# Tuning an antibody Fv against a Bacillales thioesterase

The surface this antibody Fv covered on a thioesterase from Bacillales was mostly a patch of β-strands and the loops beside them. The strands offered nonpolar side chains interspersed with charged ones, while the loops presented polar side chains and exposed backbone.

Target sequence: MEDVLEIVVRSTEIDVNGHVNNAKYLEYLEWGREGWYEKADLPYDKFLNMGIQTVTVNININYRKECRQNDQLSIITRPEKVGRNSYVLLQEIFNQHGVKCADALITCVAMDAETRKSREVPDELRALFN

Starting Fv: VH: EVQLVQSGAEVKKPGESLKISCKGSGYTSTLYAIGWVRQMPGKGLEWMGIIFVQYGVARYSPSFQGQVTISADKSITTAYLQWSSLKASDTAMYYCARQDLNSDAGFEHWGQGTLVTVSS VL: DIVMTQTPLSSPVTLGQPASISCRSSQSLTDGFGYISLYWLQQRPGQPPRLLIYEASNRLSGVPDRFSGSGAGTDFTLKISRVEAEDVGVYYCMQSLGETITFGGGTKVEIK

Modelled complex:
Amino acid sequence: MEDVLEIVVRSTEIDVNGHVNNAKYLEYLEWGREGWYEKADLPYDKFLNMGIQTVTVNININYRKECRQNDQLSIITRPEKVGRNSYVLLQEIFNQHGVKCADALITCVAMDAETRKSREVPDELRALFN
Amino acid sequence: EVQLVQSGAEVKKPGESLKISCKGSGYTSTLYAIGWVRQMPGKGLEWMGIIFVQYGVARYSPSFQGQVTISADKSITTAYLQWSSLKASDTAMYYCARQDLNSDAGFEHWGQGTLVTVSS
Amino acid sequence: DIVMTQTPLSSPVTLGQPASISCRSSQSLTDGFGYISLYWLQQRPGQPPRLLIYEASNRLSGVPDRFSGSGAGTDFTLKISRVEAEDVGVYYCMQSLGETITFGGGTKVEIK
């Protein structure tokens, strides 16, 4: 199950050199993951009611092409693979011309909200990786 | 082996609607975009817009925003270009082109073109 | 919009001789990562456009090596080292860096 988030690059996201700051790309990706969880009907509140949190433990990002002010970006989030206690999301950022500006592998861990120990990925989340 | 086949030539009157198609074959990736290009008789190329077919996201050149609708049916790998009310100035050749979103090569594959003639 | 200016408008060439086509953009097409958002298209008479060169200098698979692209910033060149009869047509440069894609006005290559 995939999701797409659309944004427009604002002037406040551009440094004095005309670039989107590298940390801003990570923020775009985070917003994309929030949208993906919402589409999957697995918002934070639902995980909390299940006694579960998801934690991002690694991001491997490639910066490929520059994002510029007023670019219309599509942030795509999709399941890549799932293990026992962890899963990986693939995220990609495309501009309005179909040019891939960035891609990333996001490694996440399911955690028991009370004990703060890792636990099995819940079936509701695991089902999205088929 | 990727092929784009466009719908046949159209002769229309001003004020009529029209929807032309661009059907793809020979690819297994669902992550692609279809762009549309206008070429008026004896003139160069003009970018009209693009659709990201998997997600149904269409984007338009400012000159064409509000003038046409770009859409797609991903189940049959077909993109569409549509006018609600044609003008004589819409007389042109229209090309579709495909871009694999996992490639840096841009629009590698082009349809044969659809000639649209609008006259009274 | 980024304006793309091509010269010459027409390039009559003796068969087997070189041709050179210039494209100038109103803004640099080289981004902060060094990528160049410049493409060359060929349109033979009565045919759709065909992609030849991407990122200023990369030939698409199946394009003969007599075609070469070069340039950076605002100045770009497409060269045909030995023009063949099948090379007759109109050549366009195209940019994908600006908010919208724009094309040059075209250069007609013909055999004299």

Binder residues carry H: for the heavy chain or L: for the light chain, and target residues have no prefix. Numbering runs sequentially along each chain, without an antibody numbering scheme. All structures and outcomes here came from computer prediction, and none was checked by experiment.

1. The first mutant carried L:S96N, in CDR-L3, where the serine rested against His97. It was a better predicted binder than the start and became the running best. The asparagine still lay against His97, while L:Tyr35 gained contact with Val99 and heavy-chain hydrogen bonds to Ser74 and Lys100 disappeared. This mixed exchange did not clearly explain the gain.

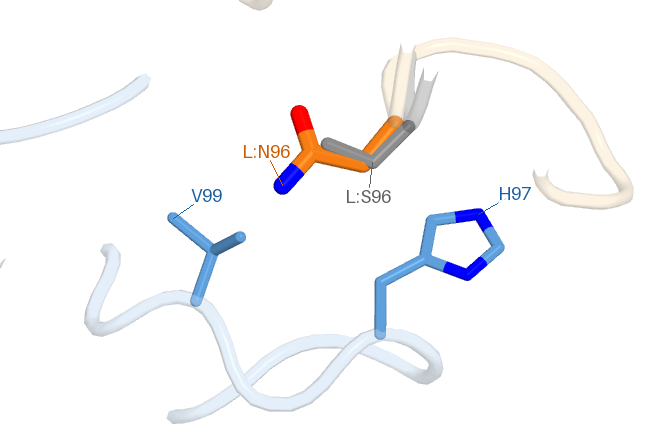
L:S96N near His97 and Val99, with the old side chain in gray, the new one in orange and target residues in blue. The close-ups each come from a single predicted structure, whose polar contacts are dashed; the text goes by what most predictions agree on, which may be fewer bonds.

2. H:Y55I + L:F33L replaced two aromatic rings. The tyrosine had hydrogen-bonded to Glu2 and touched Val4 and Ile76, and the phenylalanine had lain along Tyr63 through Glu66. Predicted binding was about unchanged, so neither edit was kept. Isoleucine reached only Val4, but leucine preserved the phenylalanine's contacts, suggesting that an aliphatic side chain could also cover that stretch.

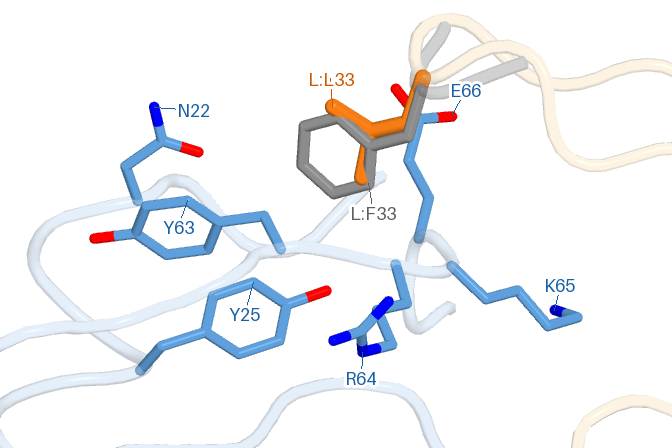
L:F33L beside Tyr63, Arg64, Lys65 and Glu66.

3. L:D31K reversed a charge in CDR-L1, where the aspartate leaned on Glu66 and hydrogen-bonded to its backbone despite their like charges. The mutant was a far poorer predicted binder and was dropped. It could not be placed reliably on the target, leaving its contacts unknown. Possibly the aspartate's fit and backbone bond mattered more than any attraction lysine could offer.

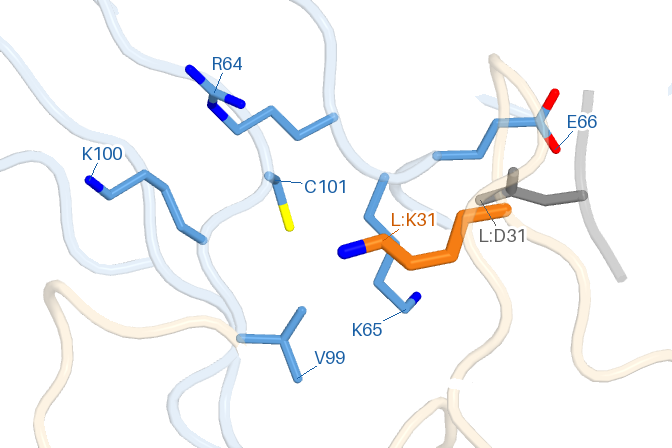
L:D31K laid onto the earlier design's pose, near Arg64, Lys65 and Glu66.

4. L:D31G removed the same aspartate side chain from its place against Glu66. This made a poorer predicted binder, and the running best stood. Glycine only grazed Glu66, without the hydrogen bond, and L:Tyr35 lost Val99. Since neither removing nor reversing the charge helped, the bond probably outweighed the repulsion.

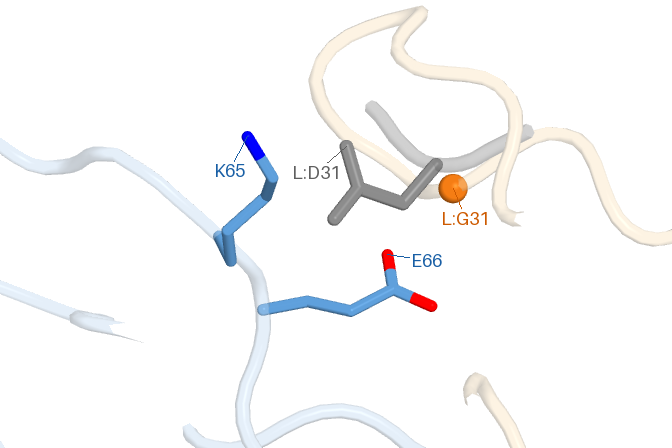
L:D31G next to Lys65 and Glu66.

5. H:Y55F + L:N96S removed the hydroxyl from the tyrosine bonded to Glu2 and returned the asparagine beside His97 to serine. The pair was a poorer predicted binder and was set aside. Phenylalanine touched Val4, Ser74 and Ile76 but made no bond to Glu2, while serine still met His97. Undoing the earlier gain could account for the decline, so the hydroxyl's value remained uncertain.

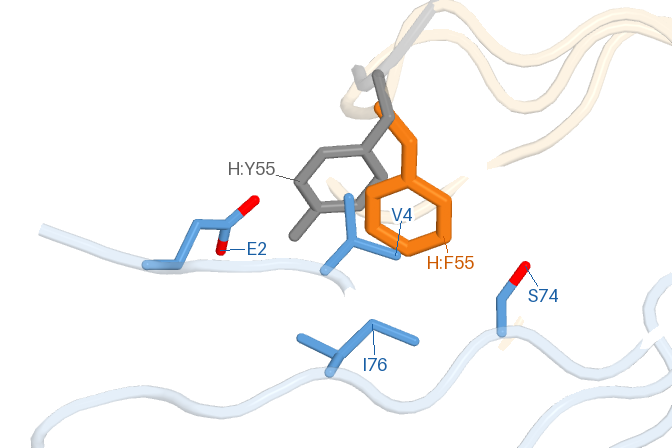
H:Y55F among Glu2, Val4, Ser74 and Ile76.

6. H:F52L + H:Q99K changed two neighbors of Gly98. The CDR-H2 phenylalanine had touched Gln96 and Gly98, and the CDR-H3 glutamine had hydrogen-bonded to the Gly98 backbone. The result was a far better predicted binder, and both edits joined the running best. Leucine only brushed Ser74, Phe94 and Gly98, while lysine lay against Gly98 and Val99 without the bond. Elsewhere, H:Ile50 gained contact with His97 and H:Tyr55 bonded to Arg78. The heavy chain may have settled more favorably, though neither edit could be credited alone.

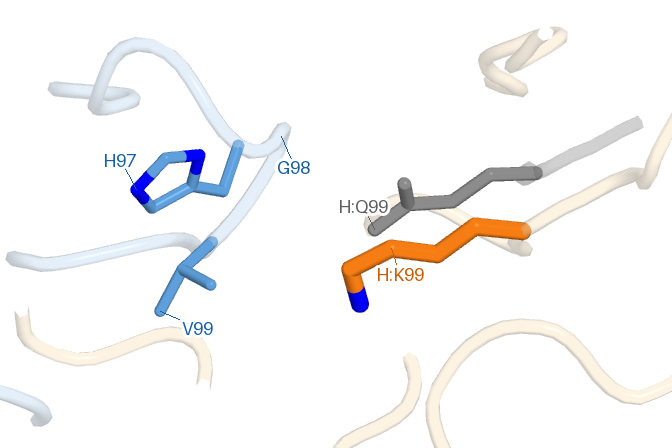
H:Q99K alongside His97, Gly98 and Val99.

7. Next came H:L31D + L:Y35N, replacing a CDR-H1 leucine that skimmed Arg78 and a CDR-L1 tyrosine that rested on Lys65. A better predicted binder, this mutant became the running best. Asparagine kept the Lys65 contact and added a hydrogen bond to the Arg64 backbone, and H:Arg59 regained its bond to Ser74. Aspartate still only skimmed Arg78. The new bonds, a loose attraction to Arg78, or both may have helped.

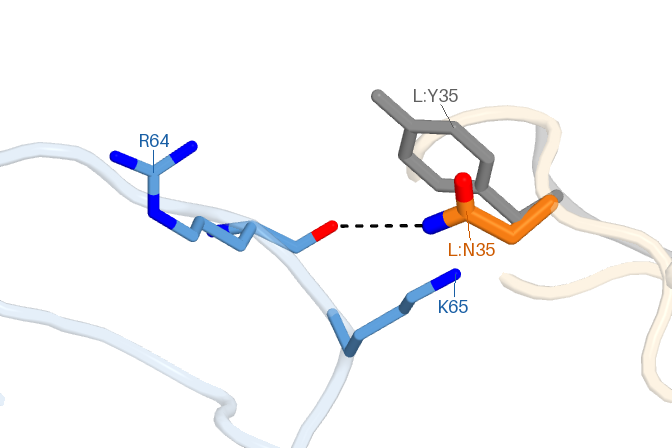
L:Y35N with Arg64 and Lys65.

8. H:L101N put a polar side chain in CDR-H3, where leucine had covered Phe94 and Gly98. The mutant was neither a better nor a poorer predicted binder, and leucine stayed. Asparagine retained only Phe94. H:Tyr55 gained a hydrogen bond to Glu92 and H:Lys99 to the Gly98 backbone, perhaps offsetting lost packing and the approach of H:Asp31 to the like-charged Glu92.

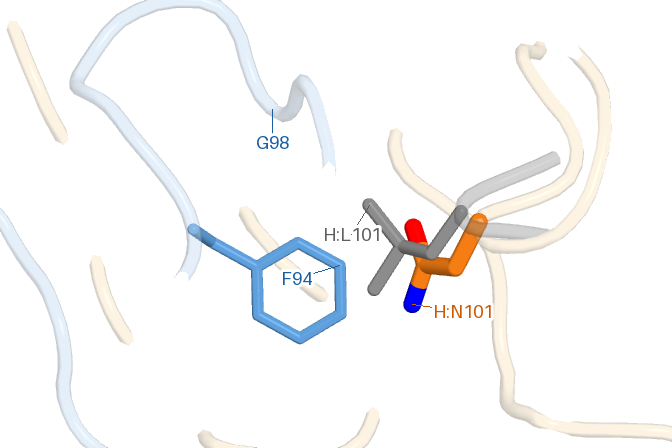
H:L101N by Phe94 and Gly98.

9. H:N102Y + L:I101W enlarged two side chains: an asparagine hydrogen-bonded to Lys100 and an isoleucine touching His97. Together they gave a poorer predicted binder and were not kept. Tyrosine bonded to Arg78 and Glu92 instead, and tryptophan to the His97 backbone, but H:Ile50 lost His97, H:Lys99 lost Val99 and H:Arg59 lost its Ser74 bond. The added bulk may have displaced neighbors at a cost the new bonds could not repay.

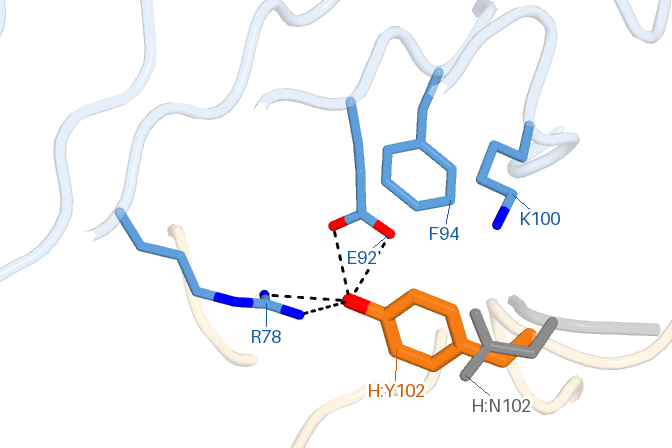
H:N102Y amid Arg78, Glu92, Phe94 and Lys100.

10. H:K99S + L:G98T shortened the lysine lying on Gly98 and Val99 and gave a side chain to a glycine whose backbone bonded to His97. This was a far poorer predicted binder, leaving the running best unchanged. Threonine kept the backbone bond, but serine made no lasting target contact, and H:Asp104 lost its salt bridge to Lys65. Lost reach in CDR-H3 or strain from a branched residue in CDR-L3 could have been responsible.

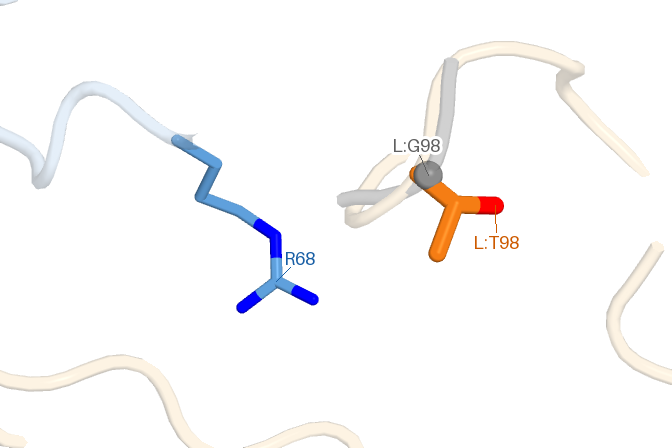
L:G98T shown with Arg68.

11. H:Y55N changed only the CDR-H2 tyrosine, which by now touched Glu2 and Ile76 and hydrogen-bonded to Arg78. The mutant proved a poorer predicted binder, so tyrosine remained. Asparagine touched just Val4, and neighboring H:Gln54 let go of Glu2. A new salt bridge from H:Asp31 to Arg78 apparently did not make up for these losses.

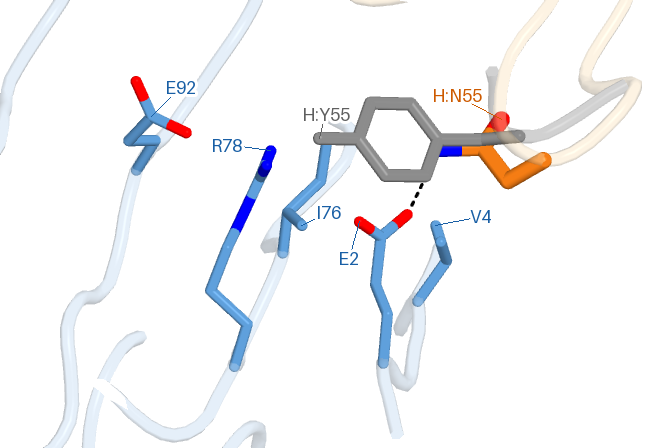
H:Y55N near Glu2, Val4, Ile76 and Arg78.

12. H:V57K + H:D104E lengthened a valine touching Glu6 and an aspartate salt-bridged to Lys65. A poorer predicted binder resulted, and both edits were discarded. Lysine formed a salt bridge with Glu6, but H:Arg59 lost its own, and the new glutamate found no stable target partner. The lysine seemed merely to take over an existing pairing, while the longer acid may have missed the geometry Lys65 required.

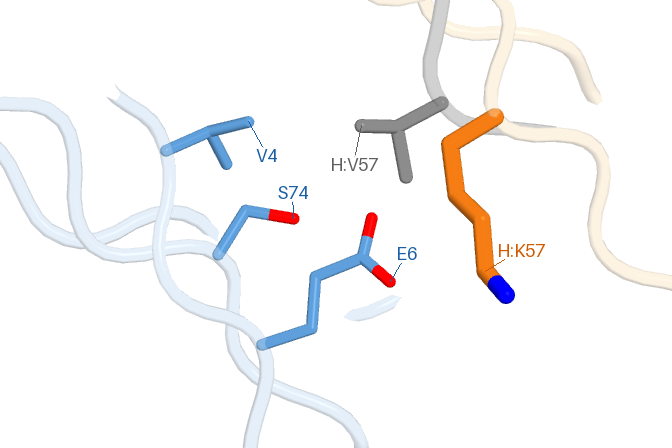
H:V57K with Val4, Glu6 and Ser74.

13. H:K99R + L:G32A altered the lysine against Gly98 and Val99 and a glycine whose backbone bonded to Glu66. As a predicted binder, the mutant was about level with the running best and did not replace it. Arginine touched Gly98 and hydrogen-bonded to the backbones of His97 and Gly98, while alanine preserved the Glu66 bond. Either long, basic residue appeared to suit this CDR-H3 site.

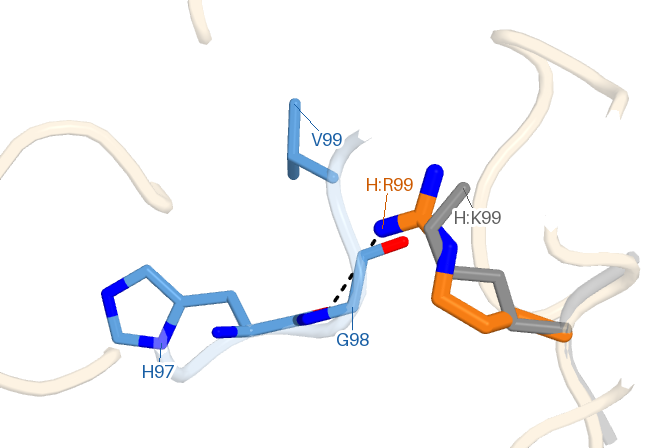
H:K99R beside His97, Gly98 and Val99.

14. H:Y55L + L:I101V trimmed the tyrosine spanning Glu2, Ile76 and Arg78 and the isoleucine on His97. The mutant was a poorer predicted binder and was not adopted. Leucine touched Val4 and Ile76, and valine stayed on His97. Losing the Arg78 bond may have mattered, since the tyrosine had not yet formed it when isoleucine was tolerated there, but the valine could also have contributed.

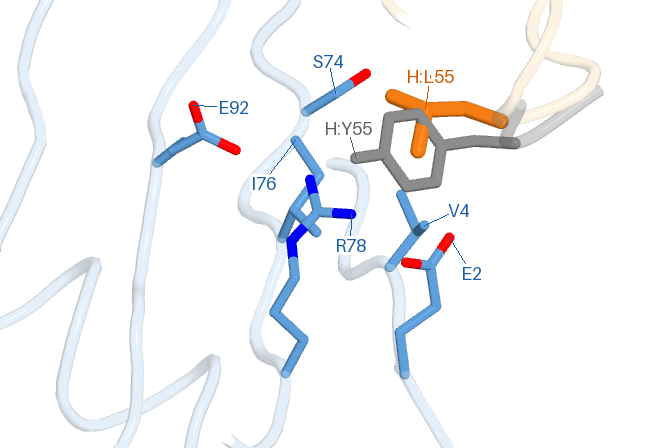
H:Y55L among Glu2, Val4, Ile76 and Arg78.

The best design overall was mutant 7, a far better predicted binder than the start. It carried H:L31D + H:F52L + H:Q99K + L:Y35N + L:S96N.

Final Fv: VH: EVQLVQSGAEVKKPGESLKISCKGSGYTSTDYAIGWVRQMPGKGLEWMGIILVQYGVARYSPSFQGQVTISADKSITTAYLQWSSLKASDTAMYYCARKDLNSDAGFEHWGQGTLVTVSS VL: DIVMTQTPLSSPVTLGQPASISCRSSQSLTDGFGNISLYWLQQRPGQPPRLLIYEASNRLSGVPDRFSGSGAGTDFTLKISRVEAEDVGVYYCMQNLGETITFGGGTKVEIK

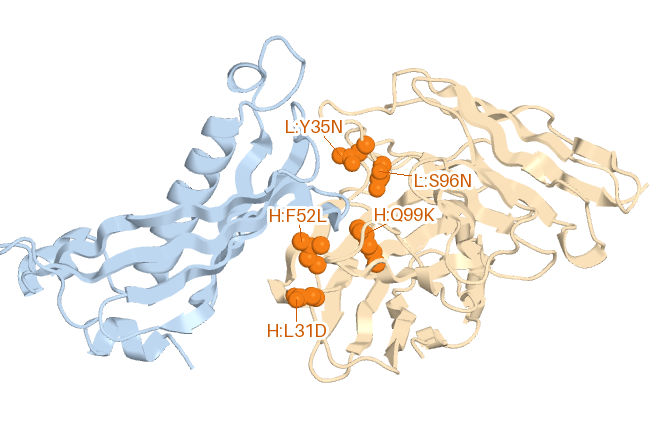
The final complex, with the target in pale blue, the binder in pale orange and side chains that differ from the start as orange spheres.

Around the target's His97 and Gly98, the predictions favored nonpolar packing from H:Ile50 and L:Ile101, asparagine over serine at L:96, and a backbone bond from L:Gly98. A long, basic side chain suited H:99, with leucine at H:52, although those positions were only tested in paired edits. H:101 accepted leucine or asparagine.

Along Arg64 to Glu66, they favored short polar side chains that bonded to the backbone, most clearly L:Asp31 and possibly L:Asn35. A nonpolar residue at L:33 covered this loop, while H:Asp104 and L:Glu55 paired with Lys65. On the strands, the favored arrangement had H:Tyr55 spanning Ile76 and Arg78, with H:Arg59 engaging Glu6 and Ser74.

The predictions argued against replacing L:Asp31 on charge alone or shrinking H:Tyr55 to asparagine. With less certainty, because the edits came in pairs, they also disfavored bulky aromatics at H:102 and L:101, serine at H:99 with threonine at L:98, and a competing lysine at H:57 with a longer acid at H:104.